The target was a KTSC domain-containing protein from Salisediminibacterium.

Target sequence: MEQTTIRDGYFDHLKFDDSNKQLHVRFSSGKYFLHYEVNKFDYIGLLSSSQMRRYYEDTILKKYPPEDMKN

Starting antibody Fv, numbered sequentially along each chain: VH: QVQLVQSGGGVVQPRRSLRLSCAASGFDFSTGLLHWVRQAPGKGLEWVAVIIWLNDFKYYADSVKGRFTVSRDNSKNTLYLQMNSLRAEDTSVYYCARNQPSDGDEPASFGSIDTWGQGTLVTVSS VL: QPVLTQPPSASGSPGQRVTISCSGSSSNSEGSDVNWYQQLPGTAPKLLIYSDTKRPSGVPDRFSGSKSGTSASLAISGLQSEDEAVYYCAALLDSSDDDVVFGGGTKLTVL

Predicted complex (target, then binder):
């Protein structure tokens, strides 16, 4: 599982589990979302976006409803 | 303004190695999604590999897995393709290419390549 | 065979309209965007159409793309001699290890 540190004031870090197609999102607030059945090309799109927060909110959140992990 | 300038091609014997270079400029590298694509003489385009510049994560076509390695040098803004165990069927013009960047209003179109280098010929001959 | 099938050749006279097809398996057509490239003789490919139907800046509107079901099409109206080139469609395969797949290319001759 690859972890990418962002720390841009919105994201803290992302983890993508390619084997299980799961995207883990840790926010700067301490919130933690888990997204299921994530296409790796949407994960790649997120990482290569000039506007990562907008991409996440407009694409990832809409396509892949998260589970709030509350930890 | 985006420029991809390639070097490092040539004629090489089978089972030998060669490293291609692609000097990149004119864009925000944190958004860089860069491809290698090849074209055998008289044939069509074949995708080879991609690198996500931000986290150095890489994907390869099955035909080159285990033999080719993509790498980058951030200090030189240069992409490399290390080609090992070369075969006659690797003879091609090799292009480095930049994926159209995602702007956040639309889903990124992986494989939408808007800028291409000039191409570098690699000939593997016995 | 490539997963994306194109006719190997096409032709038309100046001023006419030509359509080039691109057919994929059902997995390629399930939400995968189709892009089109023009390759003039001796040059690198150039992006003509992305996201099935969109034109980059600088591409004339006589080039248009469409997609229906498992098929995509590139249409070229008002053919000009400078349109003589090889045209490639491209899309993603539907798997976790899949790569960009190019069609075999269509050589367009302007008569």
């Amino acid at each position: 599982m690859e972890q990418t540190t962002i720390r841009d004031g919105y994201f803290d870090h992302l983890k993508f589990d390619d084997s299980n197609k799961q995207l883990h999102v840790r926010f700067s607030s301490g919130k933690y979302f888990l997204h299921y059945e994530v296409n790796k090309f949407d994960y790649i799109g997120l990482l290569s976006s000039s506007q990562m927060r907008r991409y996440y909110e407009d694409t990832i959140l809409k396509k892949y409803p998260p589970e709030d992990m509350k930890n | 303004q985006v420029q991809l300038v390639q070097s490092g091609g040539g004629v090489v014997q089978p089972r030998r190695s060669l490293r291609l270079s692609c000097a990149a400029s004119g864009f925000d590298f944190s958004t860089g999604l860069l491809h290698w694509v090849r074209q055998a003489p008289g044939k069509g385009l074949e995708w080879v590999a991609v690198i996500i510049w931000l986290n150095d994560f890489k994907y390869y076509a099955d035909s080159v897995k285990g033999r080719f390695t993509v790498s980058r040098d951030n200090s030189k803004n240069t992409l490399y393709l290390q080609m090992n165990s070369l075969r006659a069927e690797d003879t091609s013009v090799y292009y480095c290419a930049r994926n159209q960047p995602s702007d956040g209003d639309e889903p990124a179109s992986f494989g939408s390549i808007d800028t291409w280098g000039q191409g570098t010929l690699v000939t593997v001959s016995s | 065979q490539p997963v994306l099938t194109q006719p190997p050749s096409a032709s038309g006279s100046p001023g006419q309209r030509v359509t080039i097809s691109c057919s994929g398996s059902s997995s390629n057509s399930e939400g995968s965007d189709v892009n089109w490239y023009q390759q003039l003789p001796g040059t690198a490919p150039k992006l003509l159409i992305y996201s099935d139907t969109k034109r980059p800046s600088g591409v004339p509107d006589r080039f248009s793309g469409s997609k229906s079901g498992t098929s995509a099409s590139l249409a070229i109206s008002g053919l000009q001699s400078e349109d003589e080139a090889v045209y490639y469609c491209a899309a993603l395969l539907d798997s976790s290890d899949d790569d960009v797949v190019f069609g075999g290319g269509t050589k367009l001759t302007v008569l």

All structures and binding changes described here came from a structure prediction model's assessment of each interface, and none was measured.

The predicted effect of heavy L54W was negative. In CDR-H2, the leucine had rested against L47 on a target helix, whereas the tryptophan mutant could not be placed reliably. A large, rigid indole may have been too much for that space.

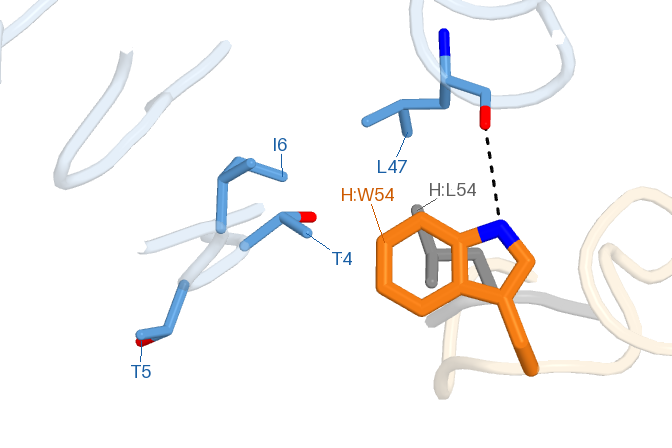
Heavy L54W near target T4, I6 and L47, with the old side chain gray, the new one orange and target residues blue. Throughout, dashed lines are the polar contacts of just the one model drawn; some don't hold up in repeat predictions, and the text doesn't count them.

With heavy I52L + light L93M, predicted binding was weaker. Heavy I52, also in CDR-H2, had lain against target I44 and L47, while light L93 in CDR-L3 had no consistent partner. The mutant's binding geometry was uncertain, and the pairing left open which replacement was responsible.

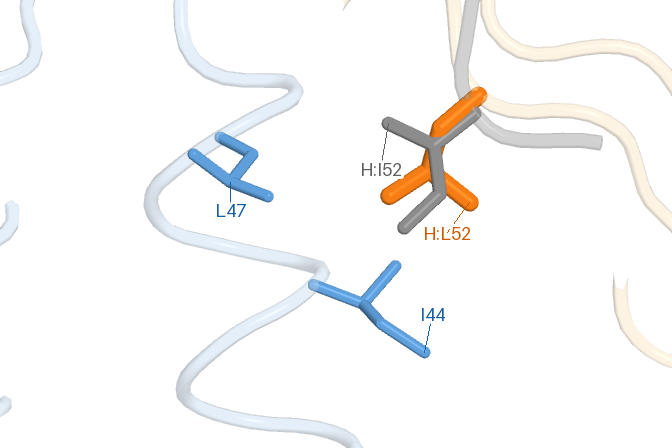
Heavy I52L beside target I44 and L47.

Heavy S30N + T31I left predicted binding essentially unchanged. In CDR-H1, heavy residue 30 only grazed target L47 as either serine or asparagine. Heavy I31 kept the threonine's contacts with target S48 and S50 and added S49, but these small polar residues probably offered little to a hydrophobic side chain. The parent sequence was retained.

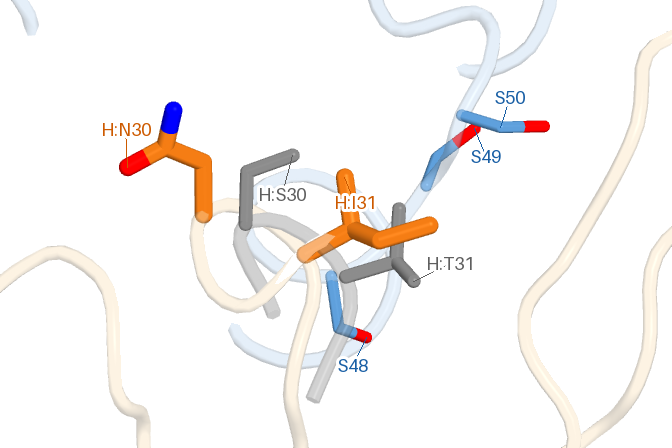
Heavy S30N + T31I with target S48, S49 and S50.

The heavy S102D mutant was expected to be a stronger binder, and it became the parent sequence. The CDR-H3 serine had simply leaned on target S49. Aspartate formed hydrogen bonds with target S49 and S50, including the S50 backbone, and the backbones of heavy G104 and D105 gained hydrogen bonds to target Q51 and R54, respectively. A carboxylate is a good acceptor for hydroxyl and amide groups, which likely suited this serine-rich target loop.

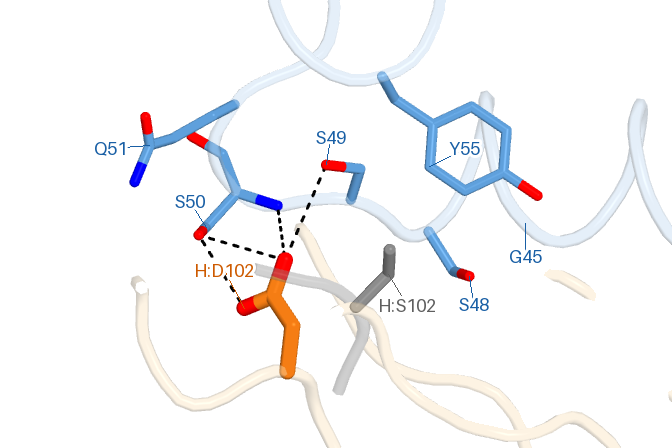
Heavy S102D among target S48, S49, S50 and Q51.

Heavy L54I + Y59F was much less likely to bind, by the model. In the parent sequence, heavy L54 only brushed target L47, and heavy Y59 in CDR-H2 lay against target K40 and I44. Moving a branch and removing a hydroxyl looked conservative, yet no dependable complex emerged. The earlier contacts did not explain so large a loss.

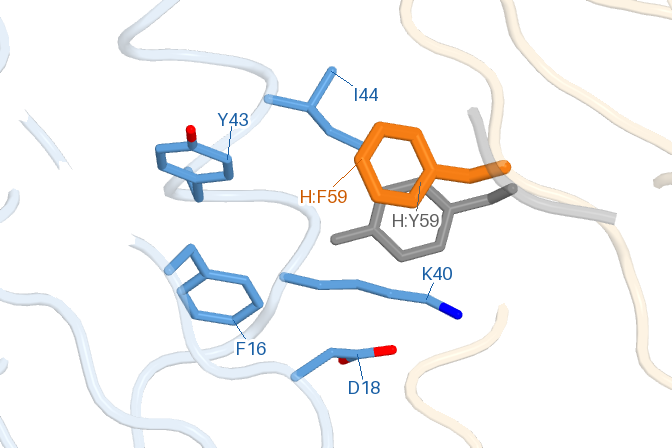
Heavy Y59F near target K40, Y43 and I44.

Predicted binding fell with heavy L33Q + G104R, and the mutant's position on the target was unresolved. Heavy L33 in CDR-H1 had touched target I44, a poor partner for a polar amide. Heavy G104 had hydrogen-bonded through its backbone to target Q51 and R54, where arginine would add bulk and a charge matching that of R54. Either replacement could have been the cause.

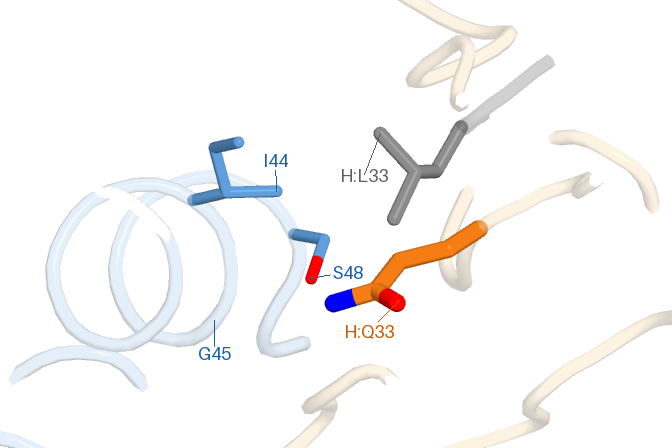
Heavy L33Q near target I44, G45 and S48.

Heavy N55H gave an antibody expected to be a weaker binder. The CDR-H2 asparagine had hydrogen-bonded to target T4, on a strand, and to target Y43. Histidine still touched T4 and reached target L47, but made neither hydrogen bond. The added surface contact apparently did not make up for a well-placed amide.

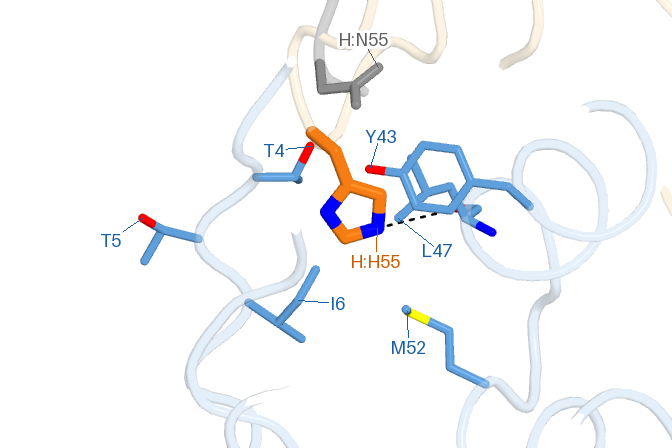
Heavy N55H with target T4, Y43 and L47.

For light D99E, the predicted effect was negative. The CDR-L3 aspartate had no lasting contact with the target, and the longer glutamate just skimmed target F41. Bringing a carboxylate toward an aromatic face may have cost some hydration with little in return.

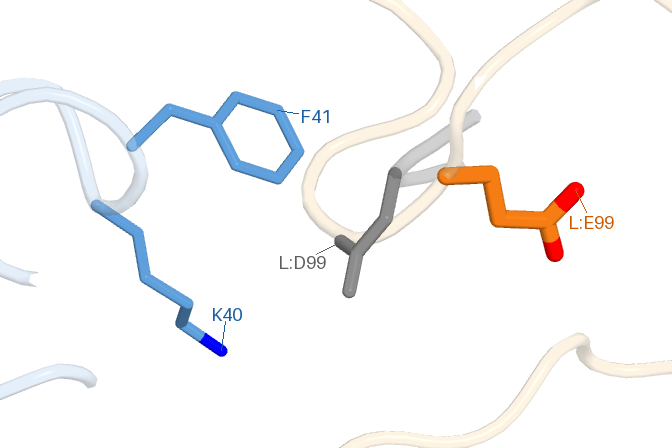
Light D99E near target K40 and F41.

Light D99R was less likely to bind, by the model. An aspartate with no regular partner gave way to a long, positive side chain, and the arrangement of the complex became uncertain. Together with the glutamate result, this suggested that a longer charged residue of either sign fitted poorly near target K40 and F41.

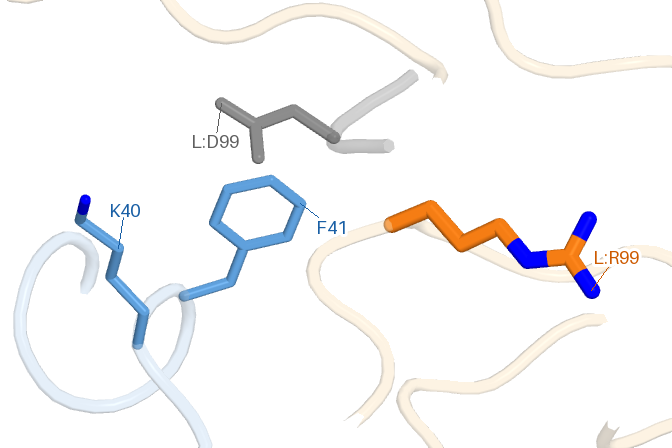
Light D99R near target K40 and F41.

Heavy N55D made predicted binding far weaker, leaving no trustworthy structure. Aspartate is nearly the same shape as asparagine, but it carries a charge and cannot donate a hydrogen bond. As with histidine, the amide's bonds to target T4 and Y43 were probably hard to reproduce, and the charge may have added a further penalty.

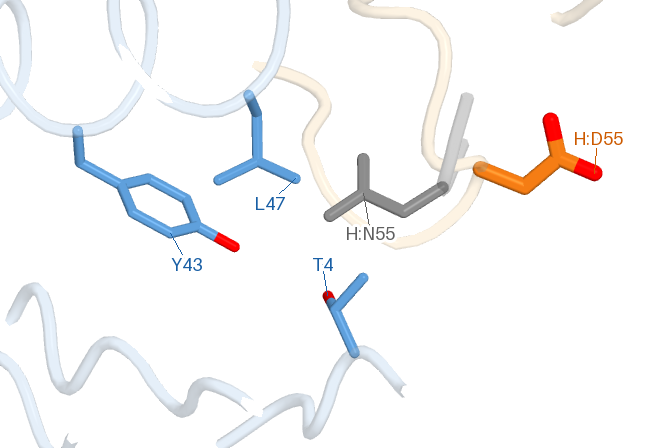
Heavy N55D laid onto the parent sequence's pose, with target T4, Y43 and L47.

The predicted effect of heavy I52L + F110L was strongly negative. Heavy I52 had covered target I44 and L47, and heavy F110 in CDR-H3 had covered target F41 and I44. The model could not settle on a placement for the mutant. Both new residues were still hydrophobic, which suggested that this helix face was sensitive to shape, though their effects could not be separated.

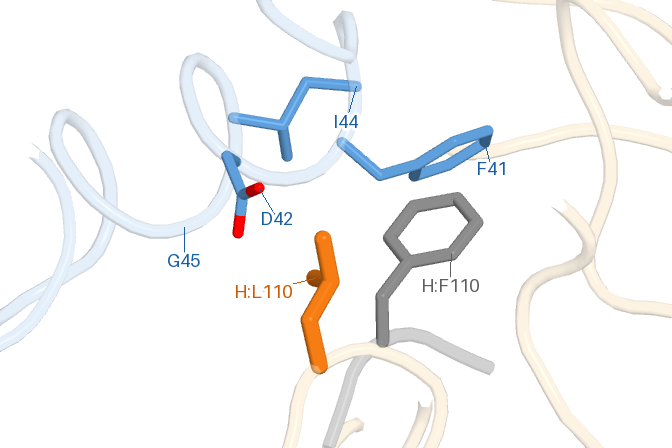
Heavy F110L beside target F41, I44 and G45.

Heavy T31D + F57I was expected to be a much weaker binder. Heavy T31 had sat against target S48 and S50, and heavy F57 in CDR-H2 against target E2 and Y43. The mutant yielded no reliable contacts to compare. The new charge near heavy D102, the loss of the aromatic ring, or their combination might have been responsible.

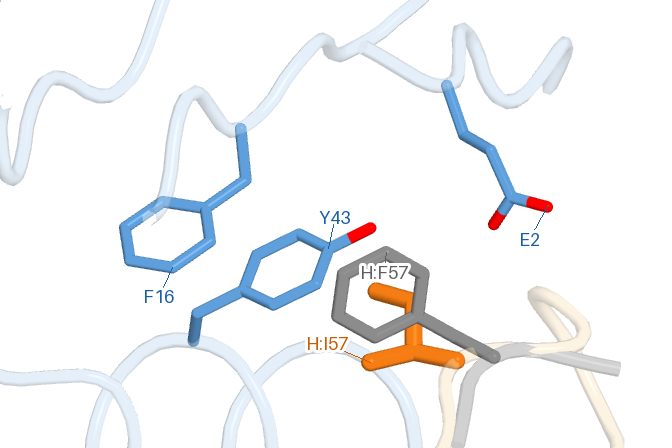
Heavy F57I laid onto the parent sequence's pose, with target E2, F16 and Y43.

With heavy A108Y + light D99M, predicted binding was far stronger, and both replacements entered the parent sequence. Neither original residue had a stable target contact. Heavy Y108 in CDR-H3 now lay against target G45 and Y55, plausibly using the room that glycine leaves on a helix. Light M99 met target K40, F41 and I44, offering a flexible nonpolar chain where glutamate and arginine had fared poorly.

The antibody also shifted on the target. Heavy F57 reached target L47, heavy Y59 touched and hydrogen-bonded to target E2, and heavy N55 lost its hold on target T4 and Y43. The gain could not be assigned to either replacement alone.

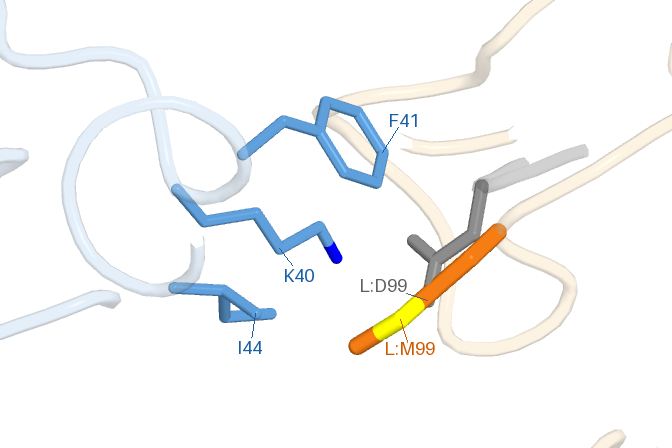
Light D99M with target K40, F41 and I44.

Heavy I52L on its own was far less likely to bind, by the model. Isoleucine had touched target I44, L47 and S48, and leucine kept I44 and L47 but lost S48. Heavy D102 also lost a salt bridge it had made with target R54. New contacts from heavy W53, F57 and G104 to target S48, T4 and R54, respectively, did not compensate. Isoleucine's branch near the backbone seemed to matter for seating the surrounding loops, consistent with both earlier mutants carrying this leucine.

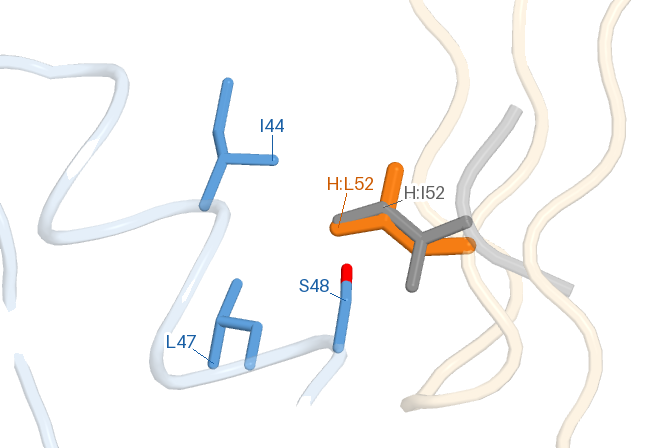
Heavy I52L beside target I44, L47 and S48.

Heavy L33V + F57I had a large positive predicted effect and was carried forward as the parent sequence. Heavy V33 contacted target S48 in place of I44, and heavy I57 kept target L47 while releasing E2. Heavy W53 gained a hydrogen bond to the backbone of target S48 and settled against S49 and S50. Meanwhile, heavy I52 left target I44 and L47, and heavy Y59 no longer pressed against target E2.

The smaller side chains may have let CDR-H2 nestle closer to the serine loop, though neither was tested alone. Heavy F57I had earlier been part of a large predicted loss, so its partner replacement or the shifted pose probably mattered.

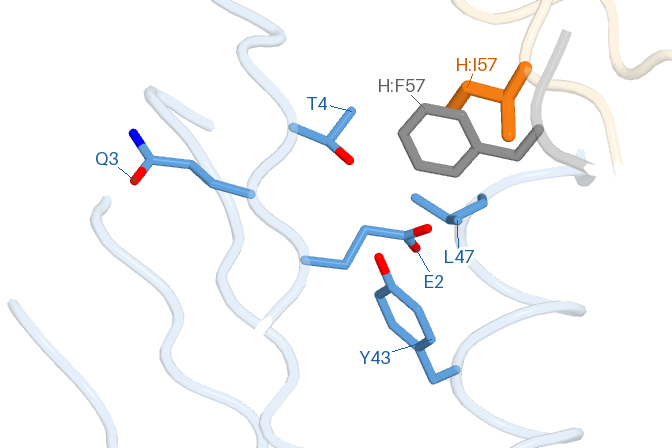
Heavy F57I near target E2, T4, Y43 and L47.

Predicted binding was weaker for heavy Y59N. Tyrosine had hydrogen-bonded to target E2 while lying against target I44, and asparagine, presumably too short, held on to neither. Target F41 also gained contact with light S32 and lost it with light M99. The parent sequence stayed in place.

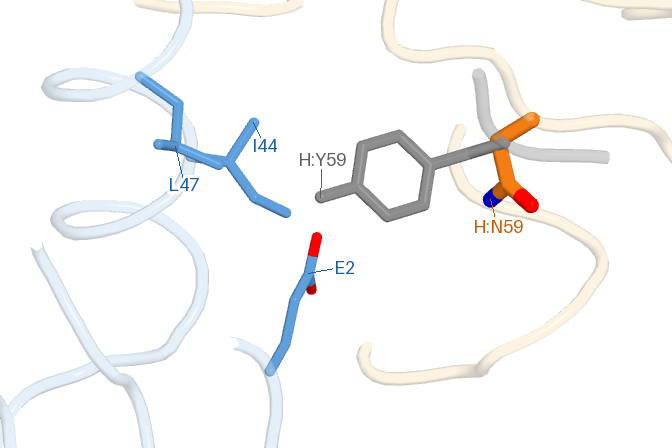
Heavy Y59N near target E2, I44 and L47.

The best design combined heavy L33V + F57I + S102D + A108Y with light D99M. It was expected to be a much stronger binder than the starting antibody, and its interface was modelled with confidence.

Final sequence: VH: QVQLVQSGGGVVQPRRSLRLSCAASGFDFSTGVLHWVRQAPGKGLEWVAVIIWLNDIKYYADSVKGRFTVSRDNSKNTLYLQMNSLRAEDTSVYYCARNQPDDGDEPYSFGSIDTWGQGTLVTVSS VL: QPVLTQPPSASGSPGQRVTISCSGSSSNSEGSDVNWYQQLPGTAPKLLIYSDTKRPSGVPDRFSGSKSGTSASLAISGLQSEDEAVYYCAALLDSSDDMVVFGGGTKLTVL

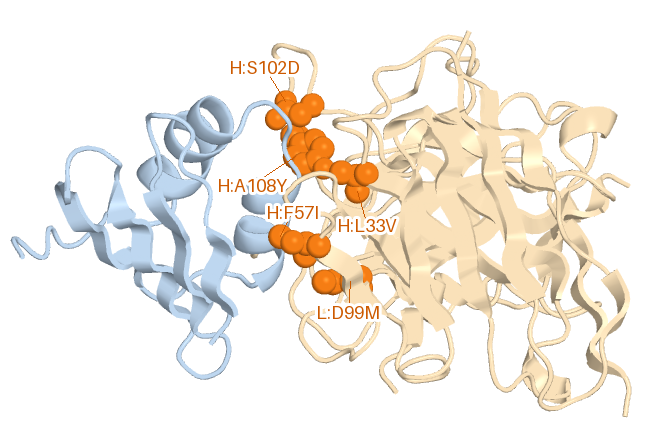
The whole final complex, with the target pale blue, the antibody pale orange and side chains differing from the start as orange spheres.

Overall, the predictions favored well-fitted nonpolar cover for the target helix. Light L92 and M99 covered target F41; light M99 with heavy Y59 and F110 covered I44; and heavy L54 and I57 covered L47. Compact heavy V33 and I52 met target S48, while the ring of heavy Y108 lay across target G45 and Y55 and its side chain also reached S48.

Around that core, the predictions favored specific polar partners. Heavy D102 supplied a carboxylate for target S49 and R54, heavy W53 bonded to the S48 backbone, and heavy G104 offered its backbone to R54. On the target's strands, heavy Y59 reached E2, the amide-bearing heavy N55 bonded to the T5 backbone, and light D94 formed a salt bridge with K21, although it also lay near the like-charged target D18.

The replacements to avoid, by the model, were leucine at heavy 52, tryptophan at heavy 54, histidine or aspartate at heavy 55, a short side chain such as asparagine at heavy 59, and long charged residues at light 99.